Designing a minibinder for a Chloroflexota GntR-type protein

A tryptophan near the end of a helix is the landmark of this site on an HTH gntR-type domain-containing protein from Chloroflexota. Around it lie a second tryptophan, aliphatic side chains and several charged residues. The starting binder is a helical protein of 79 residues. All structures and binding outcomes here come from computation, not measurement.

Target: MDNAIAENAINNLLAAPTQRTLSDYVADQLRQAILSDRIKPGQRLVEQELAESMQTSRGPVRDALKMLENEGLVLRQPHRGAIVAELKSEDVIEIYTLREALENLAIRFAIRNATREQVDELGRIVQAMEQLAQRDYDQLDATDLDMEFHYTLCKISGHKRLLTAWVAMSAQIRLVLLKHRLWNPKDHRERSVAWHARIVDSLRQGDVDQAQKELHVHMAASKEWIHDAVEY

Starting binder: MDEFERMGFPPEDRRILRRFKKAYARVGFLKAFSSDPRAKAEAEAFFYEAIAASEEYNNEPVAEYVADYLELWEKFRGR

Computed backbone of the complex, before any changes:
């Protein structure tokens, strides 16, 4: 759901900007602590303790935890706060294999259904990735563009149930992608733009097999990282 | 064919590089996703042994490959 569209419908009801600003601040602080491993996988985040520590009420903390759950960084427990996400190697393998299956299907439907304008939308995301790669960049920003590309691929396929399924797992996709980018930044800086550009080129040519091959290559670096971690 | 064969490393270099990369991948994965402190400590110990082995091997192409990962490790260790 596009949050800007939903907020336009609701903003006429006097949304409280100070509480939203506090929830953004709390989420940013917790996100950085989780990503820097100061808050560890499996660690419990208690709403009241966080509120006291950050000198705020429980409302902004609860909203921040909702944001972090949507990002795949925590699992909320109603009335009890949250637990920082843990994933076993098997979980990550399942996330990537299911993601690839969904996106292979998205490619097939996009070649059949998407207009040139819709495919050009993917091309513009690649251009944004290229511009970001030409300067110092934050892995969060790069991850957001990567997620936007794959979301848009699934959207322009026109396959509504596929999009719903991808969105349902997108928080976990984002978590795994961000962690891989943080631990293997060279793989992404040097090759990510090219990987995505080749998928777009294949879609423009209407070549399902080539587009699916490029998607497979695109995901191979993450699969290699998981295999190395398991085979130790 | 793994990464090191594709890059043209000779077999002796590949043995050191594979050990290093698996140890780095294991400790990175556990720090990223696990709450198991014993598994993390064991993975870290094996990674330090892999670092020591790469340094003792004293081979410039191997050292150039691992340098980027050692720089990243400095950012992540102790967390």

Substitutions always refer to the binder. Each mutant is built on the running best, initially the starting design, and compared with it.

Mutant 1 combines p.Arg26Phe, p.Lys31Ala, p.Lys40Val and p.Arg79Leu. Arg26 rests on target Ala229 and Tyr232, Lys31 on target Trp183, and binder Lys40 grazes target Lys40. Arg79 touches target Asp37 and hydrogen-bonds to target Ser36 and Lys40. The predicted effect is strongly negative, and no reliable pose emerges. Losing so many positive charges beside acidic target residues may contribute.

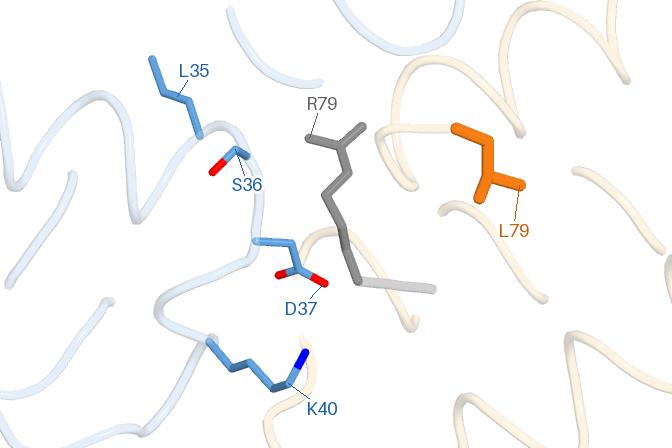
p.Arg79Leu, overlaid on the earlier pose near target Ser36, Asp37 and Lys40, with the old side chain gray, the new one orange and target residues blue. Each close-up shows one of several predicted models, with close polar atoms joined by dashes; some don't hold up in repeat predictions, and the text doesn't count them.

Mutant 2 carries p.Ala25Leu, p.Phe33Tyr, p.Asp68Gly and p.Phe76Trp. Ala25 meets target Asp228 and Ala229, while Phe33 nestles among target Leu87, Leu175, Val176, Lys179 and Trp225. Asp68 forms a salt bridge with target Lys186, and Phe76 lies against target Leu182 and Trp183. This mutant ranks far lower and cannot be placed confidently. Crowding, a hydroxyl in a greasy pocket or the missing salt bridge could each be responsible.

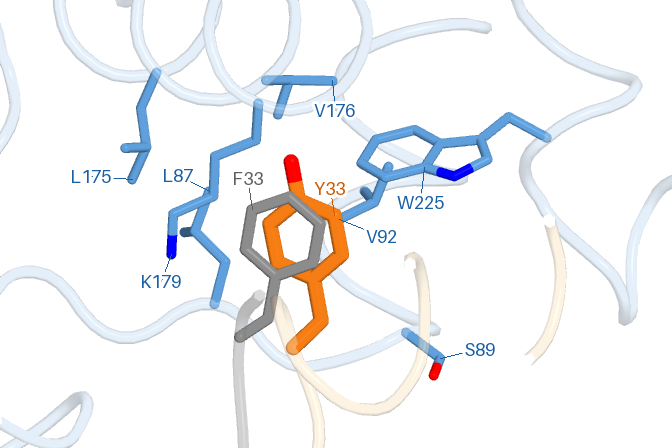
p.Phe33Tyr among target Leu87, Val176, Lys179 and Trp225.

Mutant 3 has only p.Leu72Val, in helix 4, where the leucine touches target Pro185. The substitution is predicted to stabilize the complex and enters the running best. Val72 contacts target Trp183 as well as Pro185, although binder Arg79 loses its hydrogen bond to target Ser36. The shorter side chain probably lets the helix settle against the tryptophan.

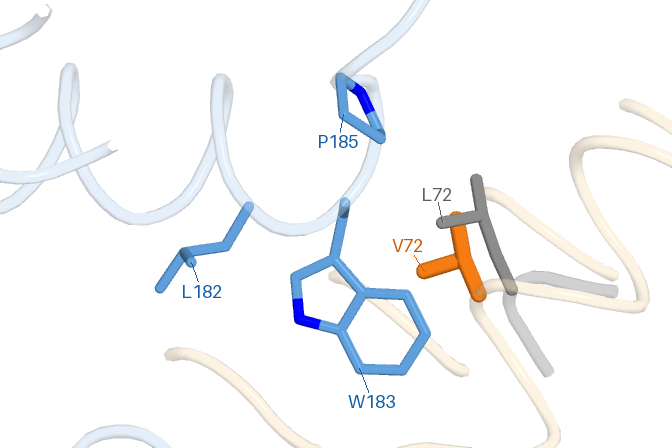
p.Leu72Val beside target Leu182, Trp183 and Pro185.

Mutant 4 brings together p.Phe29Val, p.Lys40Ile, p.Phe46Arg and p.Phe76Asn. Phe29 touches target Lys88, Ser89, Val92 and Ala229, and binder Lys40 is marginal. Phe46 lies on target Tyr232, and Phe76 on target Ser36 and Trp183. By the model, this mutant is more likely to bind, so all four substitutions carry forward. Val29 now meets target Trp225, Ile226 and Ala229, while Ile40 has no lasting contact. Arg46 and Asn76 keep their aromatic neighbors and hydrogen-bond to target Tyr232 and the Leu182 backbone, respectively. Binder Lys22 and Arg79 gain salt bridges to target Glu231 and Asp37, and Arg79 regains its Ser36 bond. Snugger packing and polar pairing may both help.

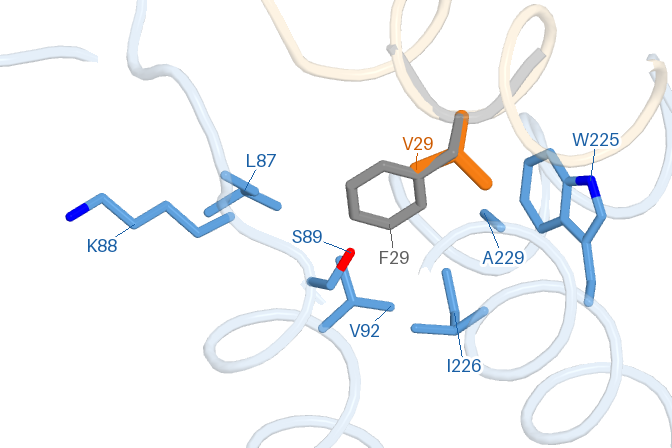
p.Phe29Val with target Ser89, Val92, Trp225, Ile226 and Ala229.

Mutant 5 introduces p.Ala23Arg, p.Val29Ala, p.Arg46Lys and p.Arg79Ser. Ala23 and Arg46 both contact target Tyr232, Val29 sits against target Trp225, Ile226 and Ala229, and Arg79 bonds to target Ser36, Asp37 and Lys40. The set is predicted to destabilize the complex greatly. Arg23 and Lys46 make no stable contact, Ala29 falls short of target Ile226, and Ser79 only brushes its neighbors. Binder Lys22 also loses packing against target Asp228 and Tyr232. These losses probably add up.

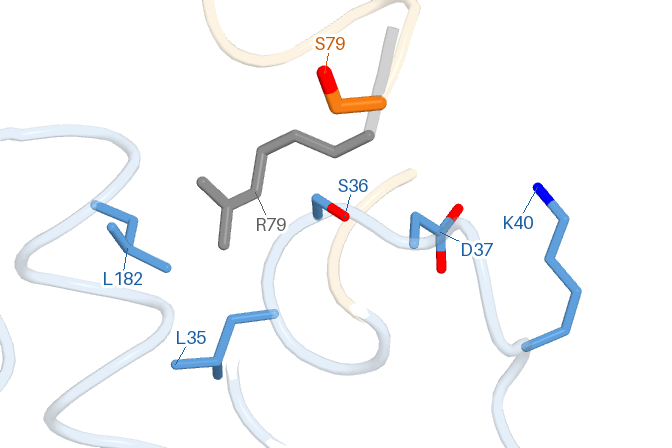
p.Arg79Ser near target Ser36, Asp37, Lys40 and Leu182.

Mutant 6 makes one substitution, p.Gly28Leu, in helix 2. The glycine lightly touches target Trp183 and Trp225. It ranks far lower, with no dependable pose. Glycine's sparse contacts can mislead: having no side chain is probably what allows the helix to approach both rings.

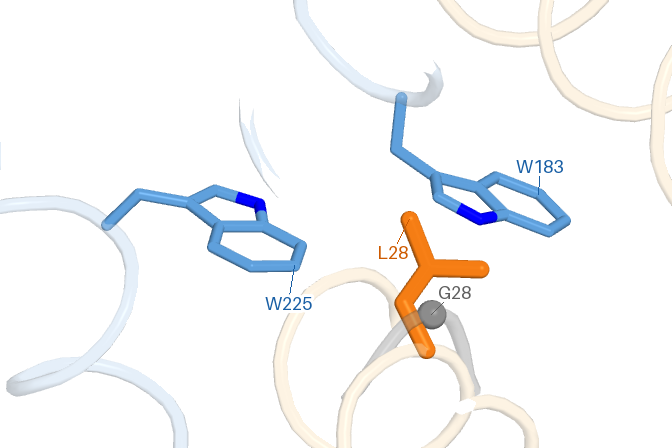
p.Gly28Leu with target Trp183 and Trp225.

Mutant 7 combines p.Lys21Tyr, p.Ala25Tyr, p.Arg46Phe and p.Asn76Phe. Lys21 skims target Asp228, and Ala25 presses against that residue and Ala229. Arg46 and Asn76 hydrogen-bond to target Tyr232 and Leu182. The model finds this mutant much less likely to bind and gives no trustworthy placement. The starting design accommodates both phenylalanines, so suspicion falls on the tyrosines, especially where one replaces a closely packed alanine.

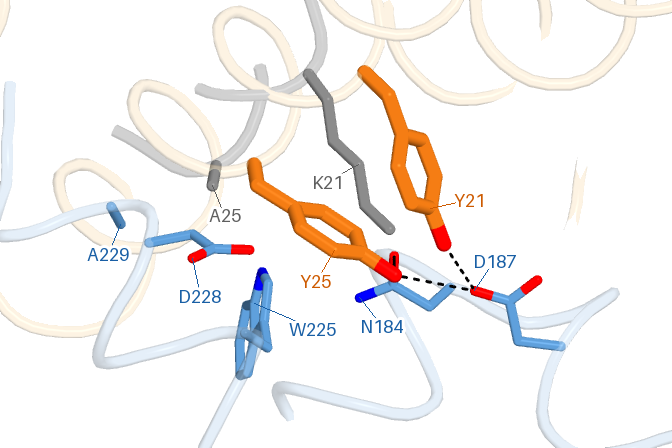
p.Ala25Tyr and p.Lys21Tyr near target Trp225, Asp228 and Ala229.

Mutant 8 is p.Arg19Leu, at a helix 2 position that just reaches target Tyr232. The predicted effect is about neutral, and the running best stands. Leu19 has no lasting target contact. Binder Arg79 loses its hydrogen bond to target Ser36 and salt bridge to Asp37, suggesting that these matter little by themselves.

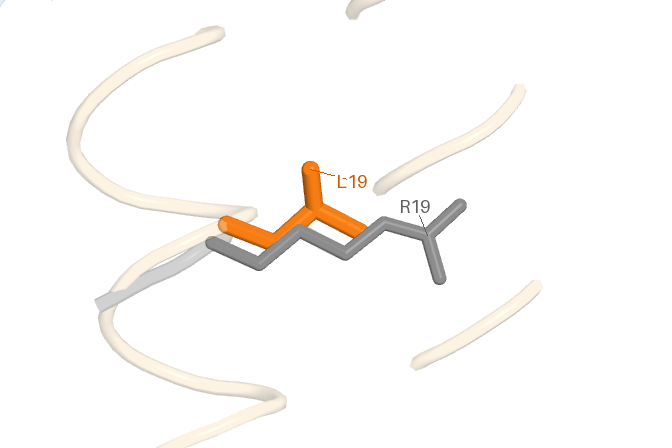
p.Arg19Leu, with no target residue close enough to draw.

Mutant 9 carries p.Arg19Lys, p.Val29Trp, p.Ala32Arg and p.Val72Ile. Arg19 is peripheral, Val29 meets target Trp225, Ile226 and Ala229, Ala32 touches target Lys179, and Val72 contacts target Trp183 and Pro185. The prediction is strongly negative, leaving the pose uncertain. Tryptophan may overfill position 29, and Arg32 would bring a bulky positive group toward the target's lysine.

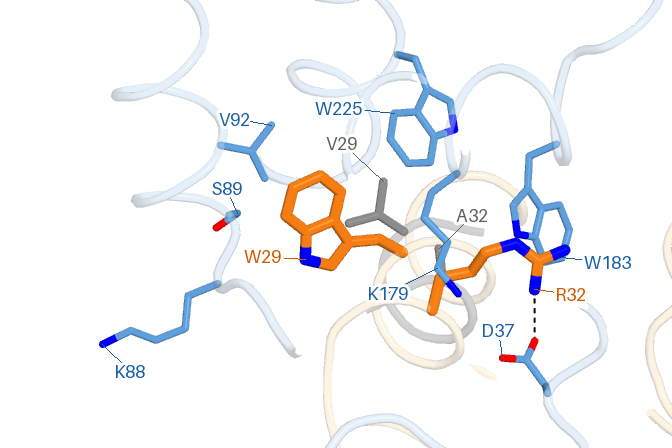
p.Val29Trp and p.Ala32Arg with target Val92, Lys179, Trp183 and Trp225.

Mutant 10 shortens a helix 2 side chain with p.Glu12Asp. The glutamate has no regular contact with the target. The ranking is essentially unchanged, and the substitution is not kept. Asp12 also stays clear of the target and retains the charge, which likely explains the indifference.

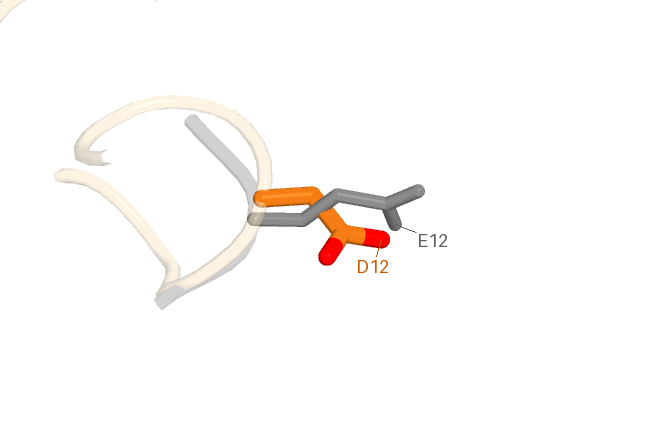
p.Glu12Asp, with no target residue within drawing range.

Mutant 11 joins p.Lys21His, p.Gly28Leu, p.Phe33Trp and p.Val72Phe. Lys21 grazes target Asp228, Gly28 faces the target's Trp183 and Trp225, Phe33 occupies the pocket by target Leu87, and Val72 rests on target Trp183 and Pro185. The mutant ranks far lower and has no convincing pose. Leu28 alone has this effect in mutant 6, so little can be learned about the other substitutions.

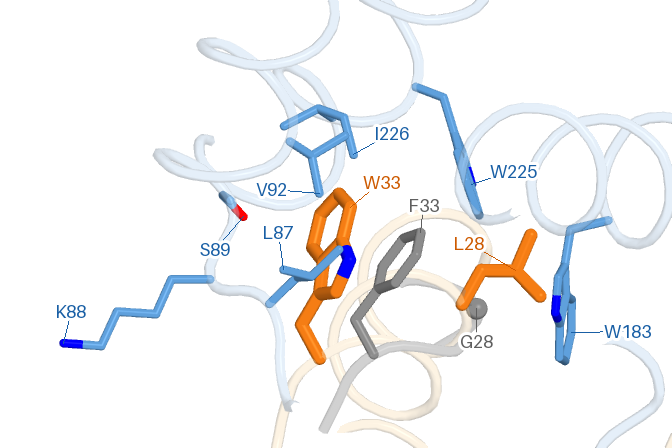
p.Phe33Trp and p.Gly28Leu, overlaid on the earlier pose, with target Leu87, Val92, Trp183 and Trp225.

Mutant 12 has p.Lys22Arg, p.Ala25Gly, p.Gly28Val and p.Phe33Met. Lys22 pairs with target Glu231, Ala25 touches target Asp228 and Ala229, Gly28 lies by the two tryptophans, and Phe33 sits in its pocket. Heavy destabilization of the complex is predicted, and the model cannot settle on a pose. Val28 fits the idea that this position lacks room, though Gly25 may also weaken the helix and Met33 gives up aromatic packing.

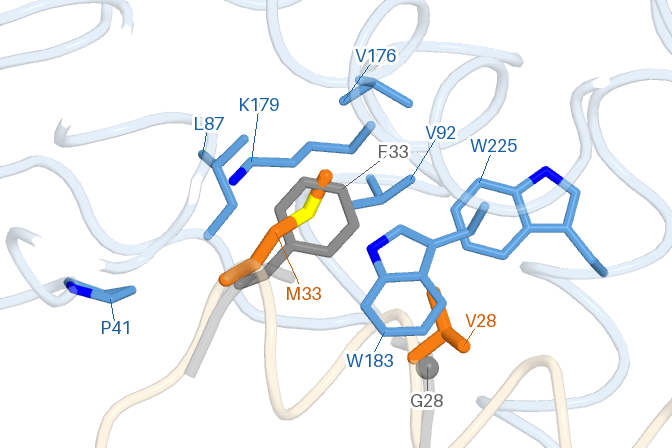
p.Phe33Met and p.Gly28Val with target Leu87, Val176, Trp183 and Trp225.

Mutant 13 combines p.Lys31Arg, p.Phe33Trp, p.Trp73Tyr and p.Asn76Leu. Lys31, Trp73 and Asn76 all touch target Trp183, Asn76 also bonds to target Leu182, and Phe33 makes a backbone hydrogen bond with target Leu87. By the model, binding becomes far less likely. Yet Arg31, Tyr73 and Leu76 still touch the tryptophan, and Trp33 keeps its contacts and adds target Ile226. The hydrogen bond at position 76 disappears, as do binder Arg79's contacts with target Asp37 and Leu182. These changes do not readily explain so large a drop.

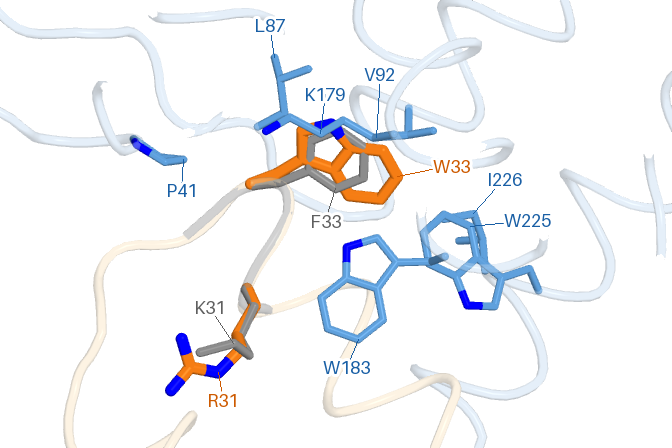
p.Phe33Trp and p.Lys31Arg with target Leu87, Lys179, Trp183 and Ile226.

Mutant 14 introduces p.Tyr24Arg, p.Ser35Leu, p.Arg46Val and p.Arg79Ile. Each original residue makes hydrogen bonds to the target: Tyr24 to the Trp183 backbone, Ser35 to Glu86, Arg46 to Tyr232, and Arg79 to Ser36 and Lys40. The predicted effect is sharply negative, with no credible pose. Removing polar anchors all around the interface is a plausible cause.

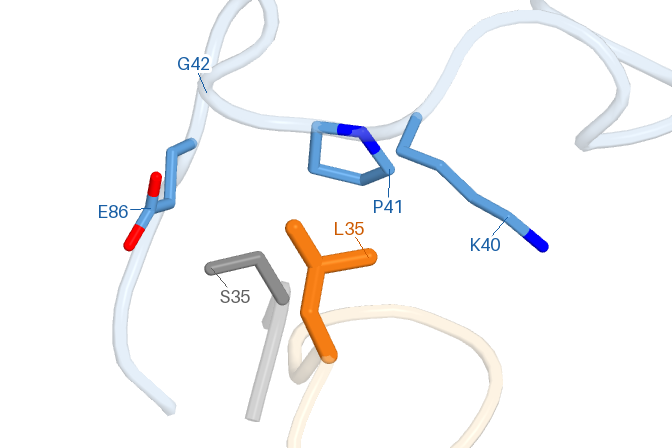
p.Ser35Leu near target Lys40, Pro41, Gly42 and Glu86.

Mutant 15 is p.Val66Leu, at a helix 4 position without persistent target contact. It ranks about level with the running best, which is retained. Leu66 is likewise off the interface, where a conservative hydrophobic exchange appears to be tolerated.

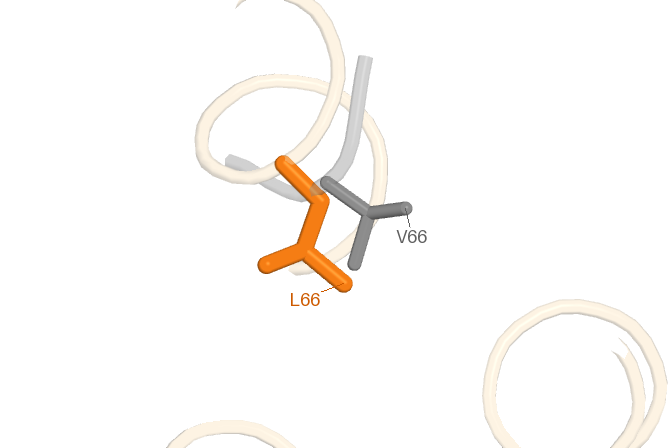
p.Val66Leu, with no target residue near enough to show.

Mutant 16 carries p.Arg19Leu, p.Pro37Glu, p.Tyr48Glu and p.Asn59Arg. Arg19 brushes target Tyr232, while the others have no consistent target contact. The predicted effect is positive, and this becomes the running best. Leu19 also brushes that tyrosine, and the other new residues stay off the interface, so contacts do not explain the gain. Since Leu19 alone is neutral, the others may act through the binder's fold or overall charge.

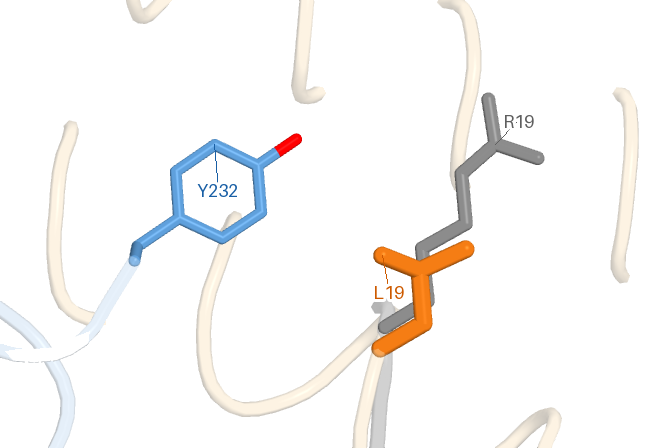
p.Arg19Leu beside target Tyr232.

The best design overall is mutant 16, which inherits the substitutions of mutants 3 and 4. It ranks far higher than the start, with a confidently predicted interface.

Final binder: MDEFERMGFPPEDRRILRLFKKAYARVGVLKAFSSDERAIAEAEARFEEAIAASEEYNREPVAEYVADYLEVWEKNRGR

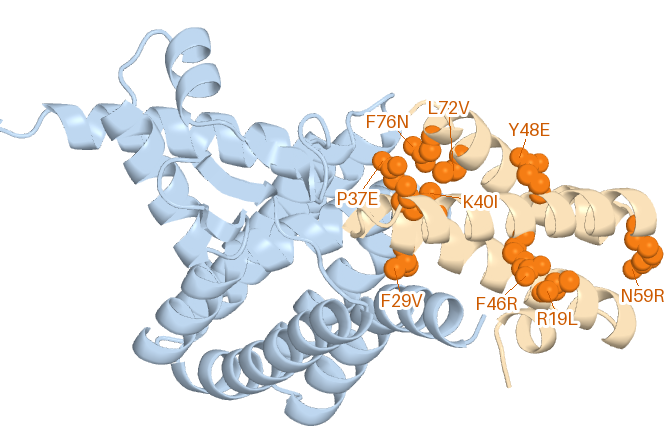
The final complex, with the target pale blue, the binder pale orange and side chains that differ from the start as orange spheres.

The predictions favor a binder that surrounds target Trp183, here with Tyr24, Lys31, Val72, Trp73 and Asn76, and keeps glycine at position 28. Single substitutions support Gly28 and Val72 directly, while the other preferences rest on contacts and combined changes. Along helix 2, small Ala25 and Ala32 suit close approaches, Val29 fits against target Trp225 and Ile226, and Phe33 fills the pocket by target Leu87 and Val176. Binder Ala23, Arg26 and Arg46 cover target Tyr232.

At the rim, the predictions favor complementary polar groups: binder Lys21, Lys22, Ser35, Asp68 and Arg79 pair with target Glu224, Glu231, Glu86, Lys186 and Asp37, respectively. They argue against bulk at positions 25, 28 and 32, replacing Phe33, and stripping away several polar partners at once.